Student: The target is an HxlR family transcriptional regulator from Bacteroidota.

Target sequence: MIRKEIKKDFDMAECSVRNILDRFGDKWSLMVIDLLREGKLRYSELDNKIESISQKMLTVTLKSLETDGLISRKVYPQIPPRVEYTLTELGQTLLPAIDMLKKWAADSMPAILAARSKMATPSAP

Starting minibinder: MSEEEARALERKFERLLEPIGRMLAEERAKRTGSSPEAQERFARNFRGSRLYRAFRAFALSELAKAFRKAQ

Folding the sequences together gives this model.
């Protein structure tokens, strides 16, 4: 079993936000919004771009986002018919926040890697 | 990572989310015409909201992605 190494990686991400994010967290919602920043996408395109999401979870996520008014679903009467998802105006207001969080994650990585290097290097007698 | 370092990352994260809560309260007020008191209540309660949990879950996922890429 690989408990300690998995726990370490999990603890770093979990320790910072564990008490709040382990309840009903939904990372898929903002991933969908992030993907729609460039324009409309179809269900299959979202499914392909989020490789780890199940189709059931993607469907639930899209319905939640539509109910919250963050995305819009449109049916185009074409042959074959096309169903597309787009950001609403409210959904678009989340993009700066998403960018700030992506930058925060990237900017935080050097500090995390330095901390891991200290644990692996200085404590090895 | 030490507990001090984890708390520092959490504080940076919380600083990023504070203006997000205010921004969302303002956008909600524009769309619903909610009172200033309702707007302030939304901003105060943002930390317990479903949307806040989505922001925190996304941030964690982005951090995990960055960690895997750095390995």
């Amino acid at each position: 079993m690989i408990r300690k190494e998995i726990k370490k990686d999990f603890d770093m991400a979990e320790c910072s936000v564990r008490n709040i994010l382990d309840r009903f967290g939904d990372k898929w919602s903002l991933m969908v919004i992030d993907l729609l920043r460039e324009g409309k996408l179809r269900y299959s395109e979202l499914d392909n771009k989020i490789e780890s999401i199940s189709q059931k979870m993607l469907t639930v996520t899209l319905k939640s986002l539509e109910t919250d008014g963050l995305i819009s679903r449109k049916v185009y009467p074409q042959i074959p018919p096309r169903v597309e998802y787009t950001l609403t105006e409210l959904g678009q207001t989340l993009l700066p926040a998403i960018d700030m969080l992506k930058k925060w994650a990237a900017d935080s990585m050097p500090a995390i890697l330095a901390a891991r290097s200290k644990m692996a290097t200085p404590s090895a007698p | 990572m030490s507990e001090e370092e984890a708390r520092a990352l959490e504080r940076k994260f919380e600083r990023l989310l504070e203006p997000i809560g205010r921004m969302l309260a303002e956008e909600r007020a524009k769309r619903t015409g909610s009172s200033p008191e309702a707007q302030e209540r939304f901003a105060r309660n943002f930390r317990g909201s479903r949307l806040y949990r989505a922001f925190r879950a996304f941030a964690l996922s982005e951090l995990a992605k960055a960690f895997r890429k750095a390995q």

All structures and binding effects here are computed predictions, not experimental measurements.

How does the binder fare with leucine in place of Phe55 and valine in place of Glu62?

Tutor: It ranks worse than the start, which remains the incumbent, our best design so far. In the binder's third helix, Phe55 rests against target Leu30, Leu94, Ala97 and Leu101, and Glu62 against target Lys102. The variant has no reliably predicted placement, and neither mutation can be blamed alone.

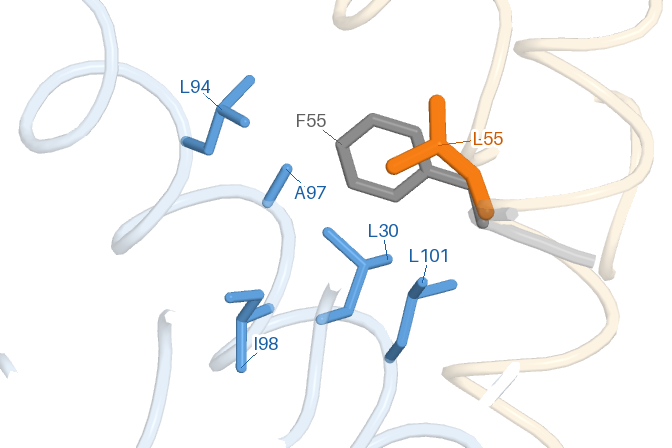
Leucine (orange) in place of Phe55 (gray), with target residues including Leu30, Leu94 and Leu101 in blue. The close-ups each come from a single predicted structure, whose polar contacts are dashed; some don't hold up in repeat predictions, and the text doesn't count them.

Student: What about leucine in place of Arg53?

Tutor: The ranking hardly moves, so the incumbent stays. This third-helix arginine only grazes target Arg23 and Asp26, and leucine makes no lasting contact, suggesting the position contributes little.

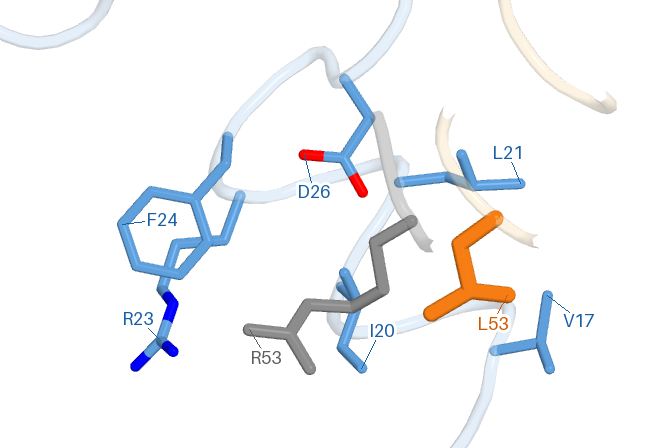
Leucine in place of Arg53, with target Arg23 and Asp26.

Student: And glycine in place of Arg50, with alanine in place of Lys65?

Tutor: These third-helix mutations are predicted to be harmless, but are not kept. Arg50's salt bridge to target Asp68 disappears, and glycine merely brushes target Leu21, Phe24 and Gly25. Position 65 has no stable contact either way. The binder shifts, its Ala57 losing target Asp26. The salt bridge seems dispensable here.

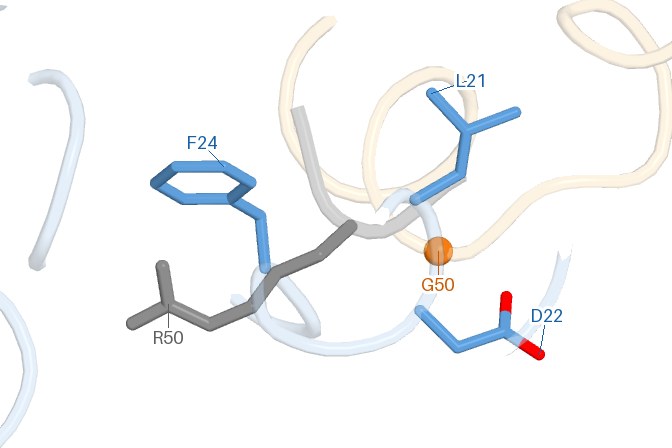
Glycine in place of Arg50, with target Leu21, Asp22 and Phe24.

Student: What comes of tyrosine in place of Phe13 and glycine in place of Phe58?

Tutor: A large predicted loss. First-helix Phe13 meets target Leu101 and Trp104, while third-helix Phe58 nestles among target Leu30, Met31, Ile98, Leu101 and Lys102. The variant cannot be placed with confidence. Glycine would leave that largely hydrophobic patch uncovered, though the tyrosine may also contribute.

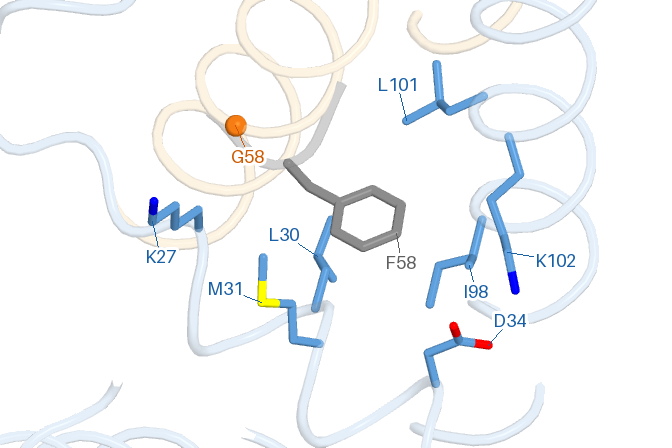
Glycine in place of Phe58, with target Leu30, Met31, Ile98 and Leu101.

Student: How about tryptophan in place of both Leu60 and Glu62?

Tutor: That ranks lower. On the third helix, Leu60 has no regular target partner, while Glu62 lies against target Lys102. Losing an acid beside that lysine could matter, but the variant's placement is uncertain and the two effects cannot be separated.

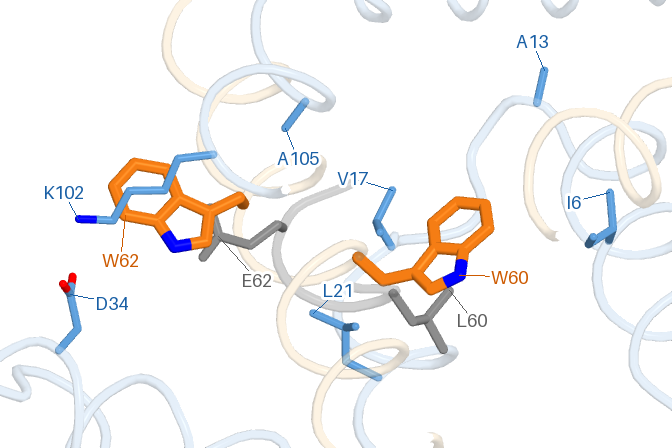
Tryptophan in place of Leu60 and Glu62, with target residues including Lys102 and Ala105.

Student: And valine in place of Phe58, alone?

Tutor: It ranks far worse. No dependable binding arrangement emerges, but valine is hydrophobic too, so greasiness alone seems insufficient. Spanning the target patch from Leu30 and Met31 to Ile98 and Leu101 probably takes the ring's size and shape.

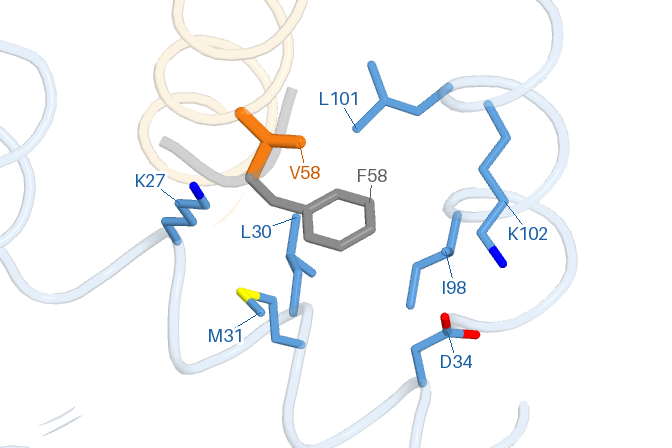
Valine in place of Phe58, with target Leu30, Met31, Ile98 and Leu101.

Student: What does methionine in place of Phe55 do?

Tutor: It ranks better and becomes the incumbent. Methionine keeps the contacts with target Leu30 and Leu101 while giving up Leu94 and Ala97. A flexible nonpolar chain may fit between those leucines more comfortably than a rigid ring, despite touching less.

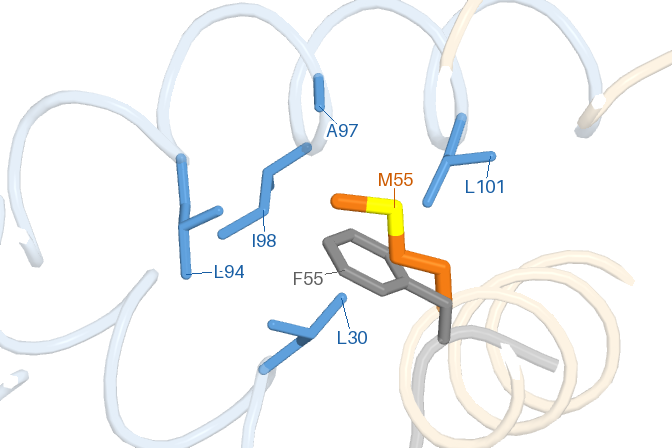
Methionine in place of Phe55, with target Leu30, Leu94, Ala97 and Leu101.

Student: Then arginine in place of Met55, with aspartate in place of Glu62?

Tutor: The pair is predicted to be very harmful. The model offers no trustworthy placement. Arginine would bring charge against target Leu30 and Leu101, and the shorter aspartate might reach target Lys102 less easily. Either could be responsible.

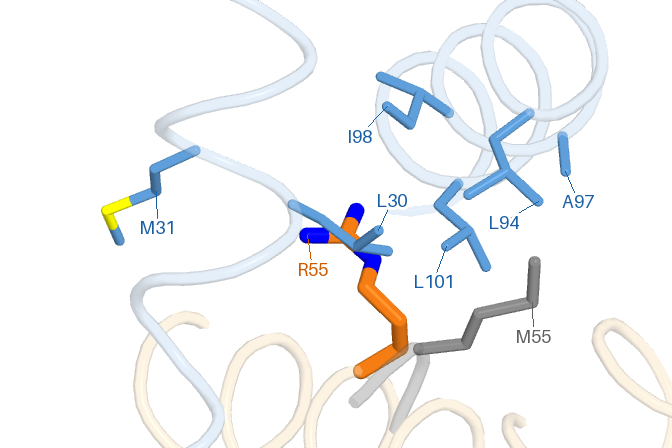
Arginine in place of Met55, with target Leu30 and Leu101.

Student: What about tryptophan in place of Arg31 and phenylalanine in place of Arg53?

Tutor: That ranks about level, leaving the incumbent unchanged. First-helix Arg31 forms a salt bridge with target Glu89, whereas tryptophan simply leans on it. Position 53 loses its faint touch on target Asp26. The binder shifts and its Leu9 gains target Ile112, so gains and losses may cancel.

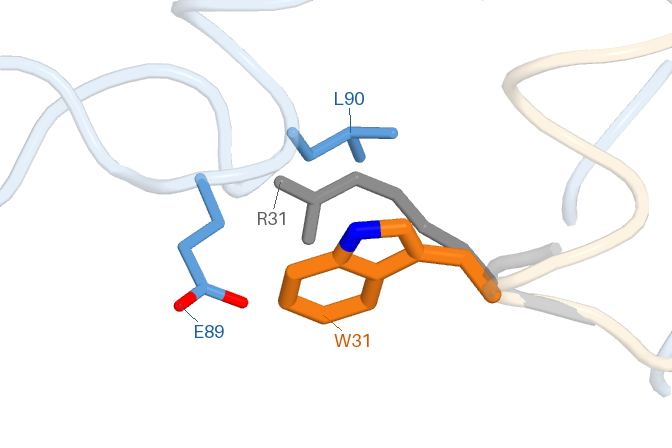
Tryptophan in place of Arg31, with target Glu89 and Leu90.

Student: And tyrosine in place of Ala43, with glutamate in place of Ala66?

Tutor: This is a predicted gain, and both mutations join Met55 in the incumbent. Position 43, in the second helix, has no persistent target contact before or after. Third-helix Ala66 touches only target Met109, while glutamate also reaches Ala105 and Ala106. That reach is a plausible explanation, but neither mutation is tested alone.

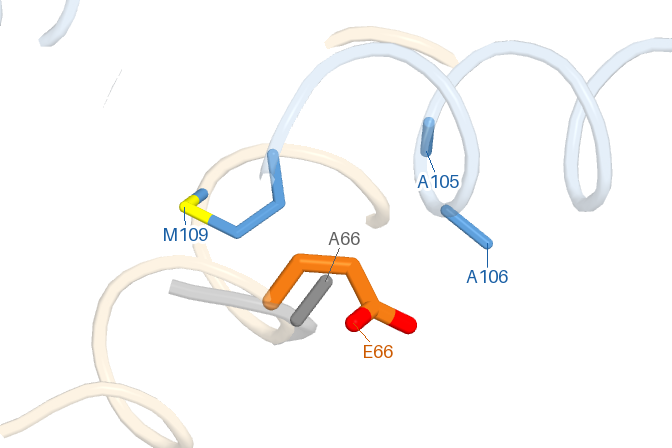
Glutamate in place of Ala66, with target Ala105, Ala106 and Met109.

Student: How do tyrosine in place of Leu51 and methionine in place of Phe67 fare?

Tutor: Together they rank lower. Both sit in the third helix. Leu51 presses against target Leu94, whereas tyrosine only skims target Asp68. Position 67 keeps target Met109 either way. The lost leucine contact may be the cost, though the pairing leaves that open.

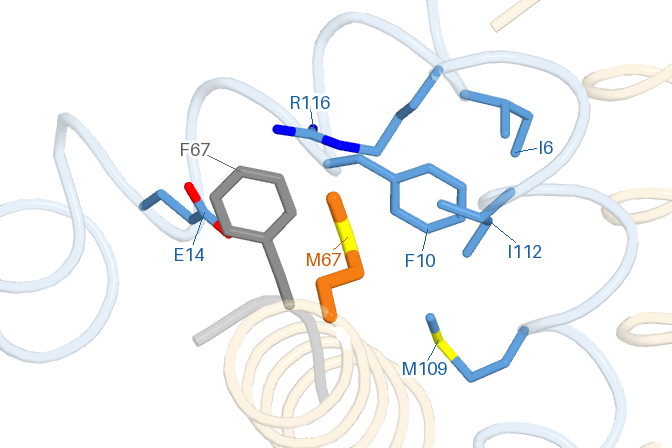
Methionine in place of Phe67, with target Met109, Ile112 and Arg116.

Student: What about tyrosine in place of Met55 and methionine in place of Leu63?

Tutor: The variant ranks far lower. Tyrosine retains target Leu30 and Leu101, adds Ala97 and hydrogen-bonds to the backbone of Leu94. Third-helix Met63 retains target Trp104 and Ala105 and adds Met109. These contacts don't explain the drop, although the binder's shifted position could reflect crowding.

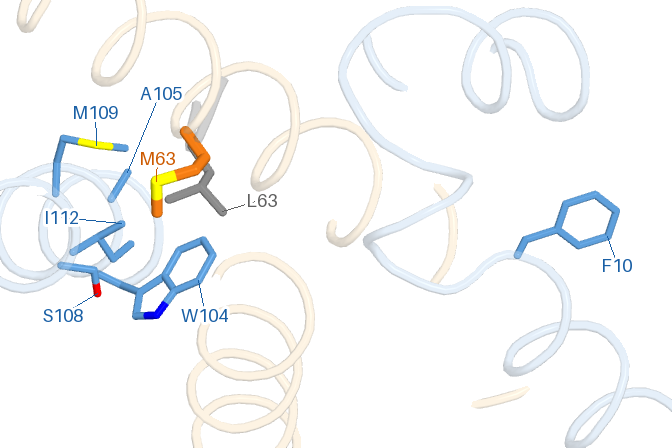
Methionine in place of Leu63, with target Trp104, Ala105 and Met109.

Student: And aspartate in place of Phe58?

Tutor: The predicted loss is large. The variant has no convincing placement. A short, charged side chain probably cannot replace the ring against target Leu30, Met31, Ile98 and Leu101, and stripping water from it would be costly.

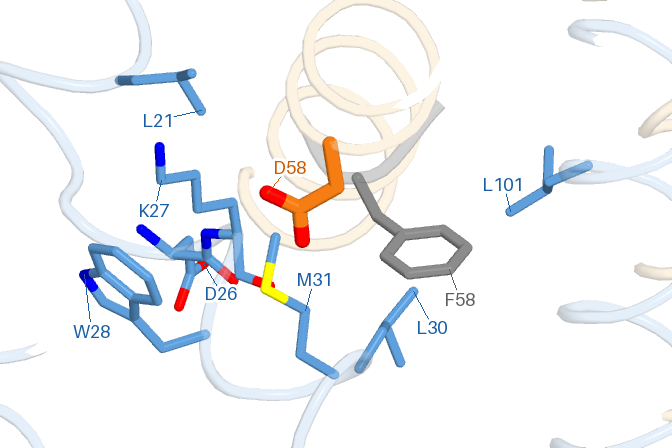
Aspartate in place of Phe58, with target Leu30, Met31 and Leu101.

Student: What happens with proline in place of Arg31?

Tutor: It ranks worse. The salt bridge to target Glu89 and the contact with Leu90 both vanish, although binder Phe67 regains target Arg116. Since the tryptophan variant holds level without that bridge, lost packing or proline's disruption of the helix is the likelier cause.

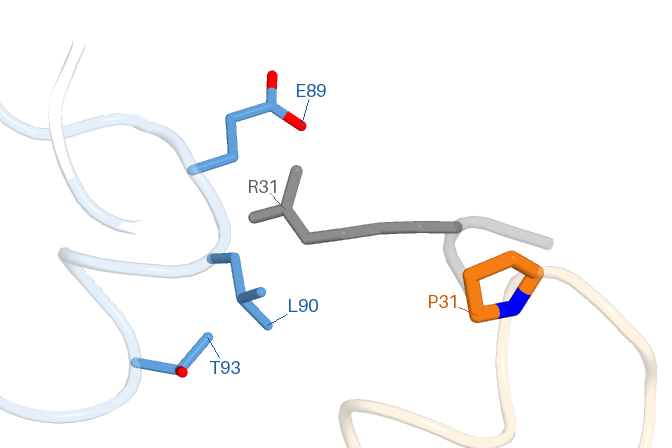
Proline in place of Arg31, with target Glu89, Leu90 and Thr93.

Student: And tyrosine in place of Ala59?

Tutor: That is predicted to be very harmful. This third-helix alanine tucks against target Leu101 and Trp104. With tyrosine, the model finds no reliable fit, probably because the space suits a methyl group and cannot hold a ring.

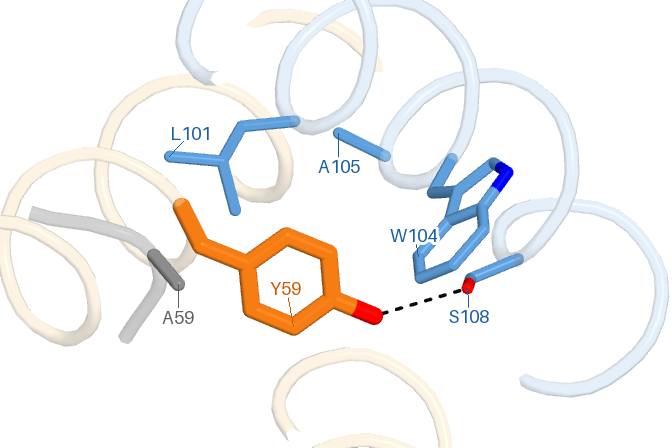
Tyrosine in place of Ala59, with target Leu101 and Trp104.

Student: How about tyrosine in place of Glu66?

Tutor: It ranks lower. Tyrosine touches the same target residues, Ala105, Ala106 and Met109, but the binder moves. Its Ser49 gains target Leu21, its Leu51 and Ala54 gain target Phe24, and its Leu24 loses target Leu94. The contacts give no clear reason for the decline.

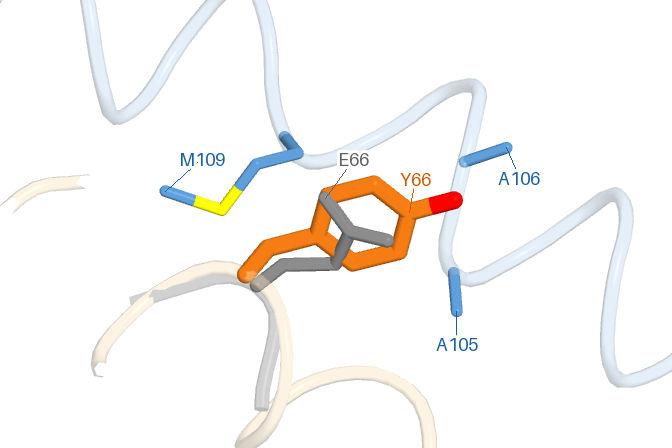
Tyrosine in place of Glu66, with target Ala105, Ala106 and Met109.

Student: What about serine in place of Lys12?

Tutor: This variant ranks higher and takes over as incumbent. The first-helix lysine hardly reaches target Trp104, whereas serine hydrogen-bonds to it. The binder shifts and its Leu24 loses target Leu94, so the new bond may outweigh that lost packing.

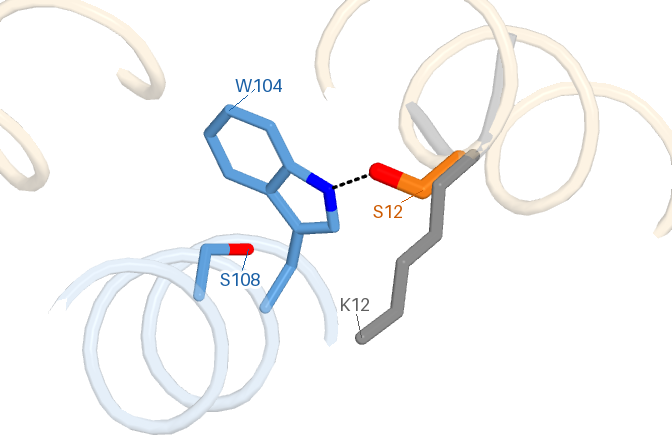
Serine in place of Lys12, with target Trp104 and Ser108.

Student: And phenylalanine in place of Leu9?

Tutor: It brings a predicted loss. First-helix Leu9 spans target Trp104 and Ile112, but phenylalanine keeps only Trp104. Binder Ala54 also loses target Asp26, and binder Ala59 loses target Leu101, suggesting that the bulkier ring disturbs packing farther away.

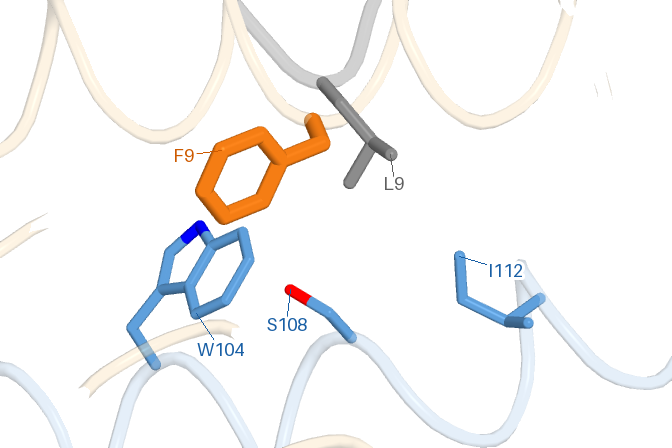
Phenylalanine in place of Leu9, with target Trp104, Ser108 and Ile112.

Student: Which design is best overall?

Tutor: The one with serine in place of Lys12, tyrosine in place of Ala43, methionine in place of Phe55 and glutamate in place of Ala66. It ranks far better than the start, and its interface is confidently predicted.

Its sequence: MSEEEARALERSFERLLEPIGRMLAEERAKRTGSSPEAQERFYRNFRGSRLYRAMRAFALSELAKEFRKAQ

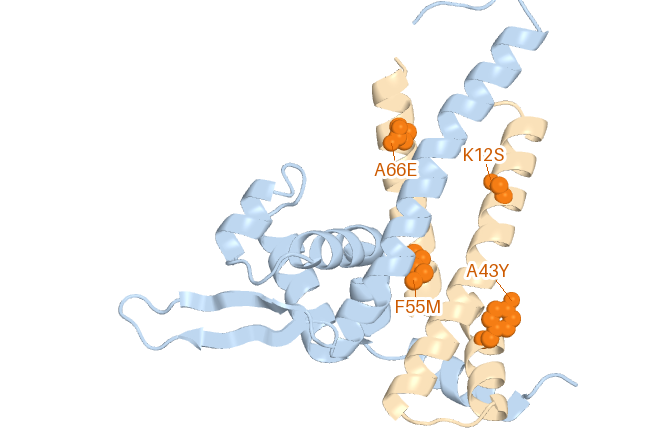
The final complex, with the target pale blue, the binder pale orange and side chains that differ from the start as orange spheres.

Student: So what does this target want from a binder?

Tutor: The predictions favor a nonpolar face built from the binder's first and third helices. At its center, they favor a large ring at 58 against target Leu30, Met31, Ile98 and Leu101, flexible methionine at 55, and small alanine at 59. Around target Trp104, they prefer leucine at binder position 9 and hydrogen-bonding serine at 12. Glutamate at 66 outranks tyrosine beside target Ala105, Ala106 and Met109. Keeping binder Phe13, Leu51, Glu62, Leu63 and Phe67 looks prudent, though that evidence comes from paired mutations.

Binder positions 50 and 53 appear tolerant. The predictions argue against small or charged residues at 58, rings at 9 or 59, proline at 31 and, less certainly, arginine or tyrosine at 55. They appear to reward side chains that fit the available space more than those that simply add contacts.